# Minibinder variants against a Tulasnella calospora ceramidase-domain protein

The surface this binder covers is built largely from loops, with a strand on one side and a short helical stretch on the other. It presents a tryptophan and a leucine among small polar side chains and several arginines. It belongs to the neutral/alkaline non-lysosomal ceramidase C-terminal domain-containing protein of Tulasnella calospora MUT 4182, and the sequence used may be a single domain of that protein.

Target sequence: MAPVADAINAAASNADLGRRGNDGIALTDFHVERNSPTHIKFKWSHHRRSPNRFTAWLRNVKTQEHYRARLTVWTSSGQSQVGLNSIDHKTGEYQLVLTKYNHYGDVYARSETFKIRNNDF

Starting minibinder, 65 residues: QLSGKIVFEFYFKSTNIRYIIAKKGDDYNYYEYFDGKLEDESPISKELAEKLIEDIILEYEEDNQ

Modelled complex:
Amino acid sequence: MAPVADAINAAASNADLGRRGNDGIALTDFHVERNSPTHIKFKWSHHRRSPNRFTAWLRNVKTQEHYRARLTVWTSSGQSQVGLNSIDHKTGEYQLVLTKYNHYGDVYARSETFKIRNNDF
Amino acid sequence: QLSGKIVFEFYFKSTNIRYIIAKKGDDYNYYEYFDGKLEDESPISKELAEKLIEDIILEYEEDNQ
């Protein structure tokens, strides 16, 4: 028996459950809040066929190494933030990358690049 | 750490993630644990809490197909 499916189906007839066919995640705001500790704040737009969740990564643009900063970001939240724990004090030039859940290769959005220095930790 | 009464809790064995929504009075908080460690703690509105419950259930159903 499908749990609670009827209420979800009624609410999701526009948005269609979990099978949001087009990716529809677009960054609308982004900034690095430099305090102790420094963190990255971001907002996005989405539509009814957007995926329900996505993963946020920090990518070092020089080395191409990528680090999973936050496994689950729920699209319905509209905004989120990530800290720097995932990069383990590795300074450099980075980019926030939003992807299909836990799949770095399927990119939904990328930020501009930004520097992370020793005093950001 | 966790504050309030748990009104929703789901565990995803495949990824070892636990999602919890708790209520204290009129205030809701979202908690996410990965491998037993707190990964996210956020105050959320009631409206967002209700939507997240639907989203988590939907993902659970897909994960178990």
């Amino acid at each position: 028996m499908a749990p609670v499916a009827d209420a979800i189906n009624a609410a999701a007839s526009n948005a269609d459950l979990g099978r949001r066919g087009n990716d529809g995640i677009a960054l609308t705001d982004f900034h690095v809040e430099r305090n102790s500790p420094t963190h990255i704040k971001f907002k996005w737009s989405h539509h009814r066929r957007s995926p329900n969740r996505f993963t946020a990564w920090l990518r070092n643009v020089k080395t191409q190494e990528h680090y999973r900063a936050r496994l689950t970001v729920w699209t319905s939240s509209g905004q989120s933030q990530v800290g720097l724990n995932s990069i383990d004090h590795k300074t450099g030039e980075y980019q926030l990358v939003l992807t299909k859940y836990n799949h770095y290769g399927d990119v939904y959005a990328r930020s501009e690049t930004f520097k992370i220095r020793n005093n950001d930790f | 750490q966790l504050s309030g009464k748990i009104v929703f809790e789901f565990y995803f064995k495949s990824t070892n993630i636990r999602y919890i929504i708790a209520k204290k009075g009129d205030d809701y908080n979202y908690y996410e644990y990965f491998d037993g460690k707190l990964e996210d703690e956020s105050p959320i509105s009631k409206e967002l809490a209700e939507k997240l419950i639907e989203d988590i259930i939907l993902e659970y159903e897909e994960d178990n197909q």

In the starting complex, binder residues Tyr19 and Tyr30 from the sheet and Leu52, Asp55, Ile56 and Glu59 from the helix gather around the target's Trp74. Along the sheet, the binder's Ile17 and Phe34 rest against target Leu71, its Tyr19 and Glu32 hydrogen-bond to target Thr72, and its Asp40 forms a salt bridge with target Arg70.

Every structure and outcome here is a computed prediction, untested by experiment. Each variant is compared with the parent sequence, meaning the best design up to that point.

## 1. I56W

Tryptophan replaces Ile56 in the binder's helix, and the modelled interface deteriorates. Isoleucine lies against the target's Trp74, whereas the variant has no reliable placement on the target, so its contacts cannot be read. A second indole ring is probably too bulky for the space beside Trp74. The parent sequence keeps Ile56.

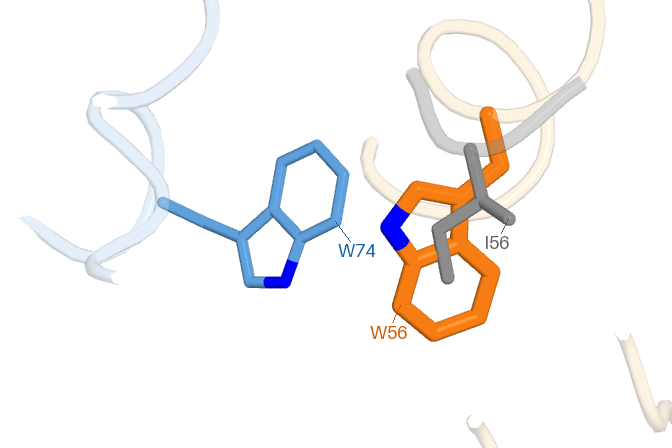
I56W laid onto the parent's pose, with the old side chain in gray, the new one in orange and the target's Trp74 in blue. Here and below, any dashes link polar atoms that lie close in one sampled model; the discussion ignores those that don't recur across predictions.

## 2. D55E

Lengthening helix residue Asp55 to glutamate gives a variant that comes out behind in the prediction. The aspartate sits against the target's Asn52 and Trp74 and hydrogen-bonds to its Ser76. With glutamate, the model is unsure how the binder docks. Since the charge is unchanged, the likely problem is reach: an extra methylene could carry the carboxylate past its partner. Asp55 stays.

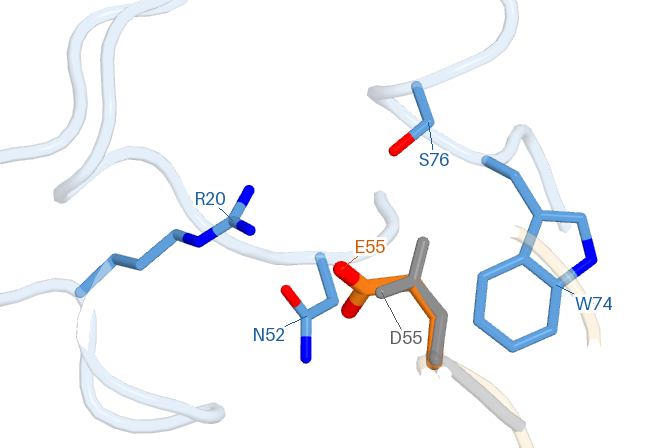
D55E overlaid on the parent's pose, with target residues Arg20, Asn52, Trp74 and Ser76.

## 3. E59D

With Glu59 of the helix shortened to aspartate, the binder is less likely to bind, by the model. Glutamate forms a salt bridge with target Arg53 and a hydrogen bond to target Asn52, and it leans on both as well as on Trp74. No dependable complex emerges for the variant. Aspartate keeps the charge but may fall short of these partners, and the replacement is dropped.

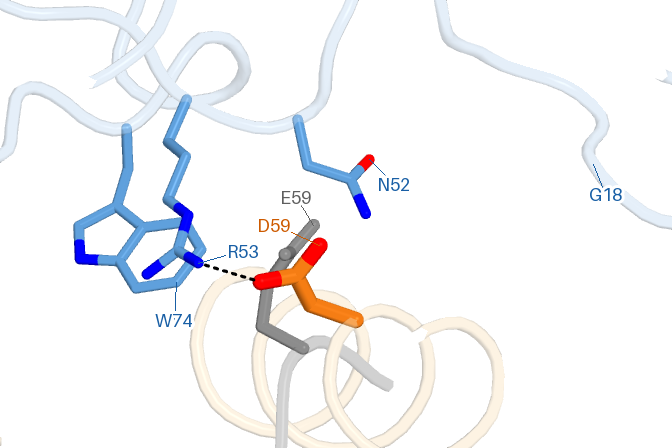
E59D beside the target's Asn52, Arg53 and Trp74.

## 4. K51Y

Tyrosine in place of the helix's Lys51 comes out behind in the prediction. Lysine lies against the target's Ser76, while the tyrosine variant cannot be positioned with confidence. A rigid ring may fit this polar edge less easily than a flexible chain, and the loss of a positive charge could also matter. Lys51 is retained.

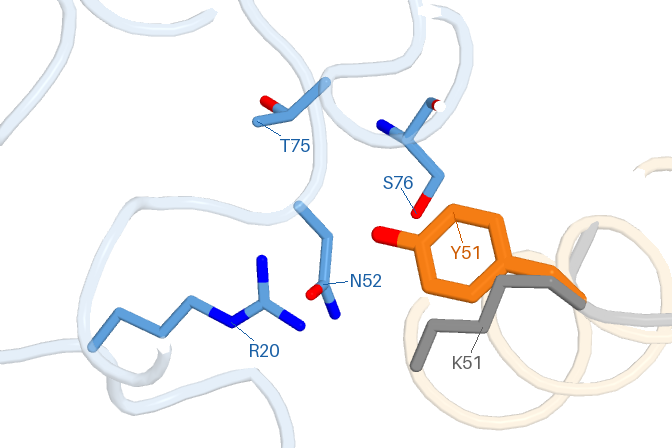
K51Y superimposed on the parent's pose, near target residues Arg20, Asn52, Thr75 and Ser76.

## 5. Y30F

The modelled interface deteriorates when Tyr30, on the binder's third strand, becomes phenylalanine. Tyrosine both presses against the target's Trp74 and hydrogen-bonds to it, and the variant's docking is uncertain. Phenylalanine keeps the ring and lacks only the hydroxyl, which suggests that the hydrogen bond matters in its own right. The parent sequence is unchanged.

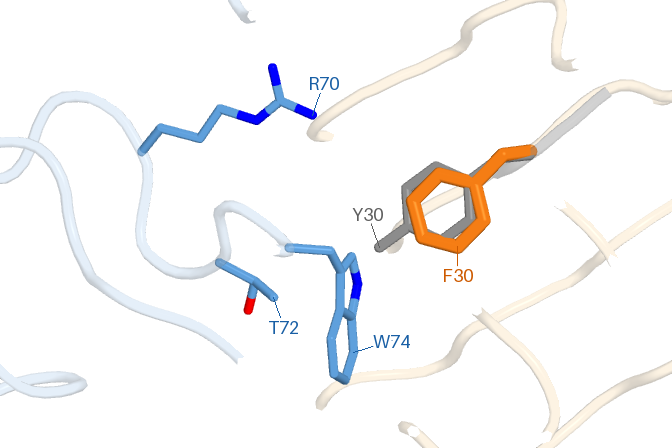
Y30F laid onto the parent's pose, with the target's Arg70, Thr72 and Trp74.

## 6. D55R

Arginine replaces Asp55 in the helix, leaving the binder less likely to bind, by the model. The aspartate's hydrogen bond to target Ser76 and its fit against Asn52 and Trp74 give way to a poorly defined complex. Arginine reverses the charge and, like glutamate, adds length. Together the two variants suggest that this spot suits a short hydrogen-bond acceptor, and Asp55 remains.

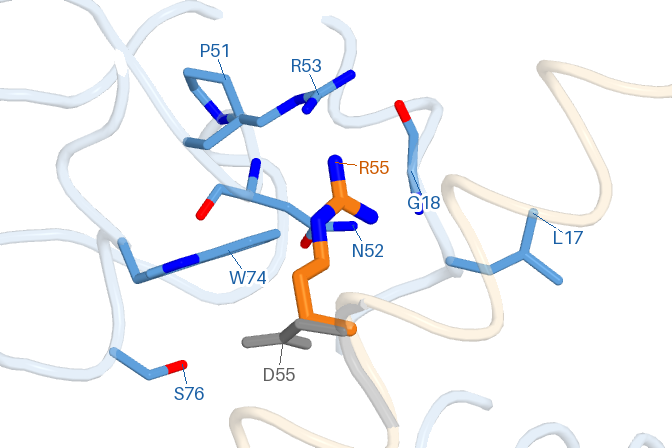
D55R overlaid on the parent's pose, among target residues including Asn52, Arg53, Trp74 and Ser76.

## 7. L58M

Exchanging the helix's Leu58 for methionine leaves the prediction about level. Leucine only grazes the target's Asn52, and methionine does the same. One medium-sized nonpolar side chain appears to serve as well as the other at this margin of the site. With no clear gain, the parent sequence keeps Leu58.

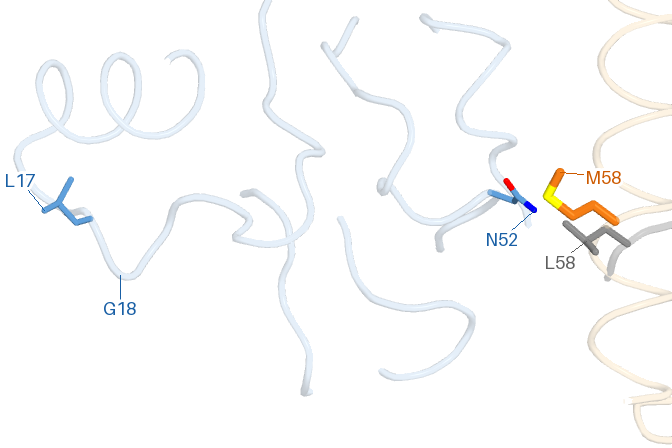
L58M with the target's Leu17, Gly18 and Asn52.

## 8. E62K

Lysine replaces Glu62 near the end of the binder's helix, and the modelled interface improves. Glutamate has no lasting contact with the target, while lysine just brushes target Asn52. So light a touch hardly explains the gain. One possibility is that a positive charge eases repulsion within this very acidic stretch of the binder. E62K enters the parent sequence.

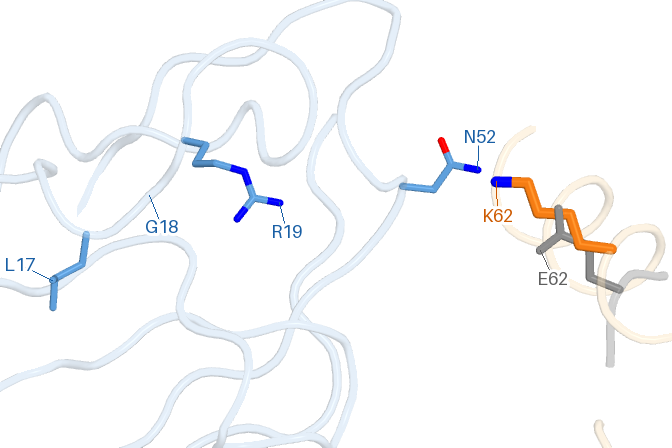
E62K near target residues Leu17, Gly18, Arg19 and Asn52.

## 9. Y30R

A variant with arginine for Tyr30 on the third strand comes out far behind in the prediction. The ring and hydroxyl that meet the target's Trp74 are gone, and the model settles on no trustworthy arrangement. Arginine can donate hydrogen bonds, but its flexible, charged chain is probably a poor substitute for an aromatic ring next to the indole. Tyr30 stays.

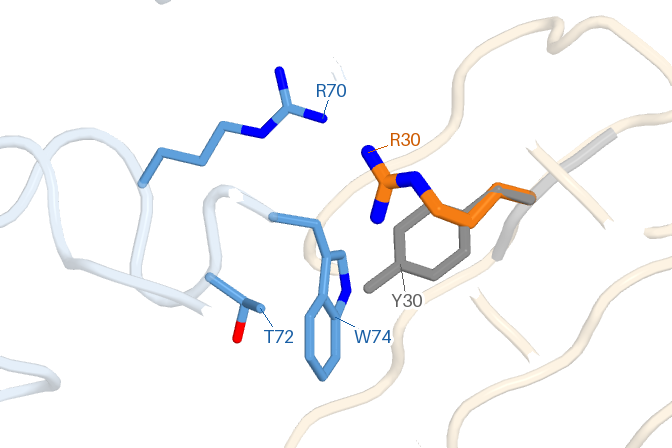
Y30R superimposed on the parent's pose, with target residues Arg70, Thr72 and Trp74.

## 10. E39M

When Glu39 on the binder's fourth strand becomes methionine, the modelled interface deteriorates sharply. Glutamate makes only glancing contact with the target's Arg68, yet the methionine variant has no reliable docking position. The effect is larger than that contact would suggest. Charges attract over a distance, so an acid near Arg68 may help even without close pairing. Glu39 is kept.

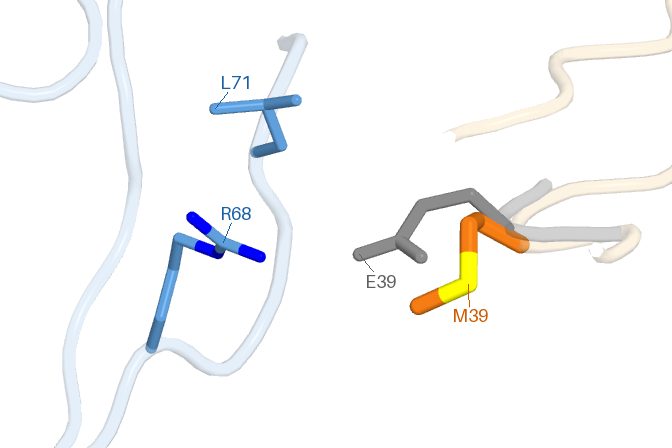
E39M laid onto the parent's pose, beside the target's Arg68 and Leu71.

## 11. L52V

With valine in place of helix residue Leu52, the binder is far more likely to bind, by the model. Both side chains sit against the target's Trp74, and the differences appear elsewhere. The binder's Asp55 gains hydrogen bonds to the backbone of target Thr75 and Ser76, and its Glu39 now forms a salt bridge with target Arg68. Binder Glu59 gives up its packing against Asn52 and Trp74 but keeps its polar links.

Valine is shorter than leucine and may let the binder settle more closely around the tryptophan, bringing other groups within bonding range. L52V joins E62K in the parent sequence.

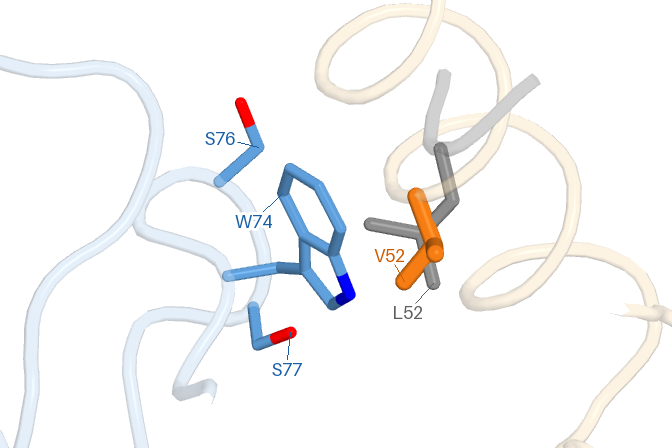
L52V with the target's Trp74, Ser76 and Ser77.

## 12. E59Y

Tyrosine at helix position 59 puts the variant far behind in the prediction. In the current parent sequence, Glu59 hydrogen-bonds to target Asn52 and lies along target Arg53, pairing with its charge. The variant's placement is too uncertain to interpret. A neutral ring cannot form the salt bridge, and alongside the aspartate result this implies a need for both negative charge and sufficient reach. Glu59 remains.

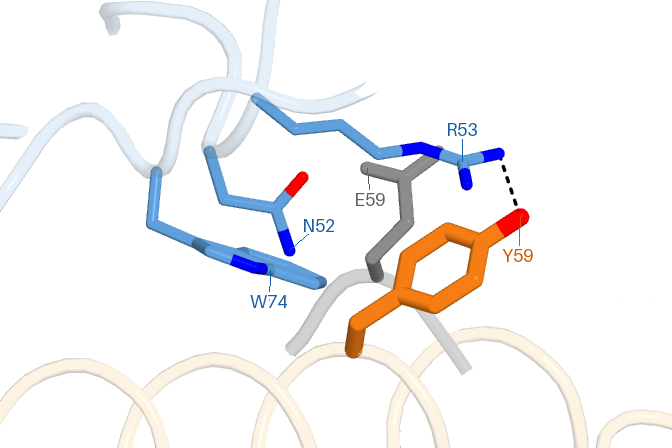
E59Y next to target residues Asn52, Arg53 and Trp74.

## 13. Y30E

Changing the third strand's Tyr30 to glutamate makes the binder much less likely to bind, by the model. Tyrosine supplies packing and a hydrogen bond to target Trp74, whereas glutamate yields no convincing complex. Although acids suit the arginines around this site, a carboxylate here would probably be partly shielded from water while covering little of the indole. The replacement is discarded.

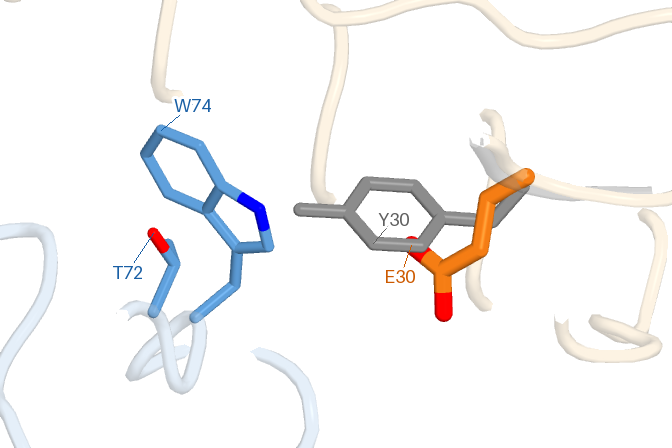
Y30E overlaid on the parent's pose, with the target's Thr72 and Trp74.

## 14. K51T

Threonine takes the place of Lys51 in the helix, and the modelled interface deteriorates. It still touches the target's Ser76 as lysine does, but the binder's Asp55, one turn away, loses its hydrogen bond to the backbone of target Thr75. Threonine branches close to the backbone and may shift the local helix geometry. Like tyrosine, it also lacks lysine's flexibility and charge, either of which could account for both results. Lys51 stays.

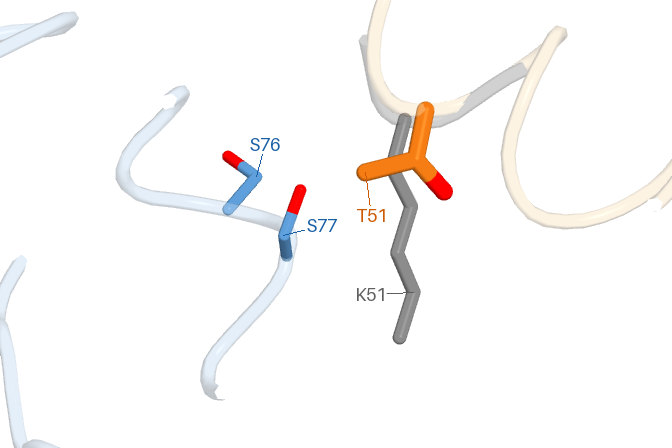
K51T beside the target's Ser76 and Ser77.

## 15. E54K

Replacing the helix's Glu54 with lysine gives a variant that comes out ahead in the prediction. Neither side chain has a persistent contact with the target, so the contacts offer no explanation. As with E62K, an acid becomes a base on an acid-rich helix, which might improve the binder's own charge balance. E54K is carried forward with L52V and E62K.

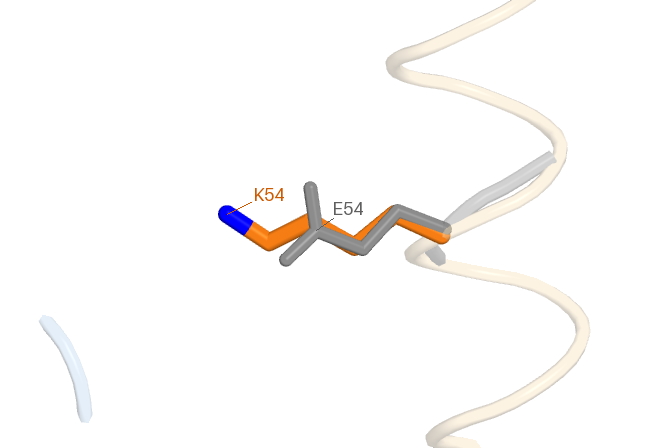
E54K, with no target residue near enough to be drawn.

## 16. Y30A

The modelled interface deteriorates severely when Tyr30 on the third strand is cut back to alanine. A methyl group can supply neither the broad contact nor the hydrogen bond that tyrosine makes with target Trp74, and the model cannot place the variant reliably. Every replacement here that lacks an aromatic ring falls far behind its parent sequence, while phenylalanine costs less, suggesting that ring and hydroxyl both contribute. Tyr30 is retained.

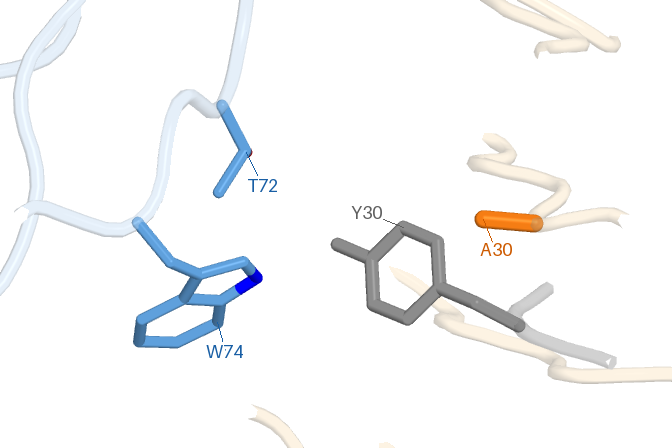
Y30A with target residues Thr72 and Trp74.

## The resulting design

The best design of the series is L52V+E54K+E62K. It comes out far ahead of the starting binder in the prediction, and its interface is modelled with confidence.

Final sequence: QLSGKIVFEFYFKSTNIRYIIAKKGDDYNYYEYFDGKLEDESPISKELAEKVIKDIILEYEKDNQ

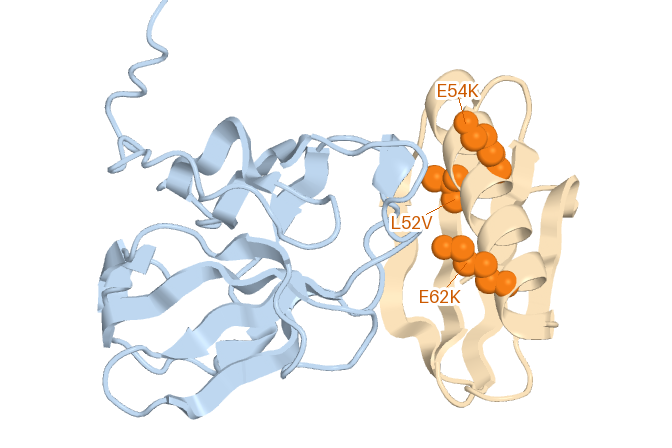
The whole final complex, with the target in pale blue, the binder in pale orange and the side chains of L52V+E54K+E62K as orange spheres.

## What this target wants from a binder

The predictions favor a closely fitted pocket around the target's Trp74. On the binder's sheet this means Tyr19 and Tyr30, with both ring and hydroxyl at position 30. On the helix it means compact aliphatic side chains, with valine preferred to leucine at 52 and isoleucine to tryptophan at 56.

Around that pocket, they favor acids of matching length. The binder's short Asp55 hydrogen-bonds to target Ser76 and to the backbone of Thr75 and Ser76, while its longer Glu59 reaches target Asn52 and Arg53. Binder Glu39 and Asp40 pair with target Arg68 and Arg70, respectively. Lysine is the preferred residue among those tried at binder position 51, beside target Ser76, and it also does better than glutamate at 54 and 62, where there is little or no contact.

The final model also has binder Tyr19 and Glu32 hydrogen-bonding to target Thr72, with Tyr19 reaching Arg53 as well. The binder's Phe34, Ile17 and Leu48 cover the target's Leu71, Tyr101 and Ser77, respectively. These positions and Asp40 are never varied, so their roles rest on modelled contacts alone.

The predictions argue against adding bulk beside Trp74, removing the ring or hydroxyl of binder Tyr30, changing the length or charge of the acids at 55 and 59, and exchanging the acid at 39 for a nonpolar side chain.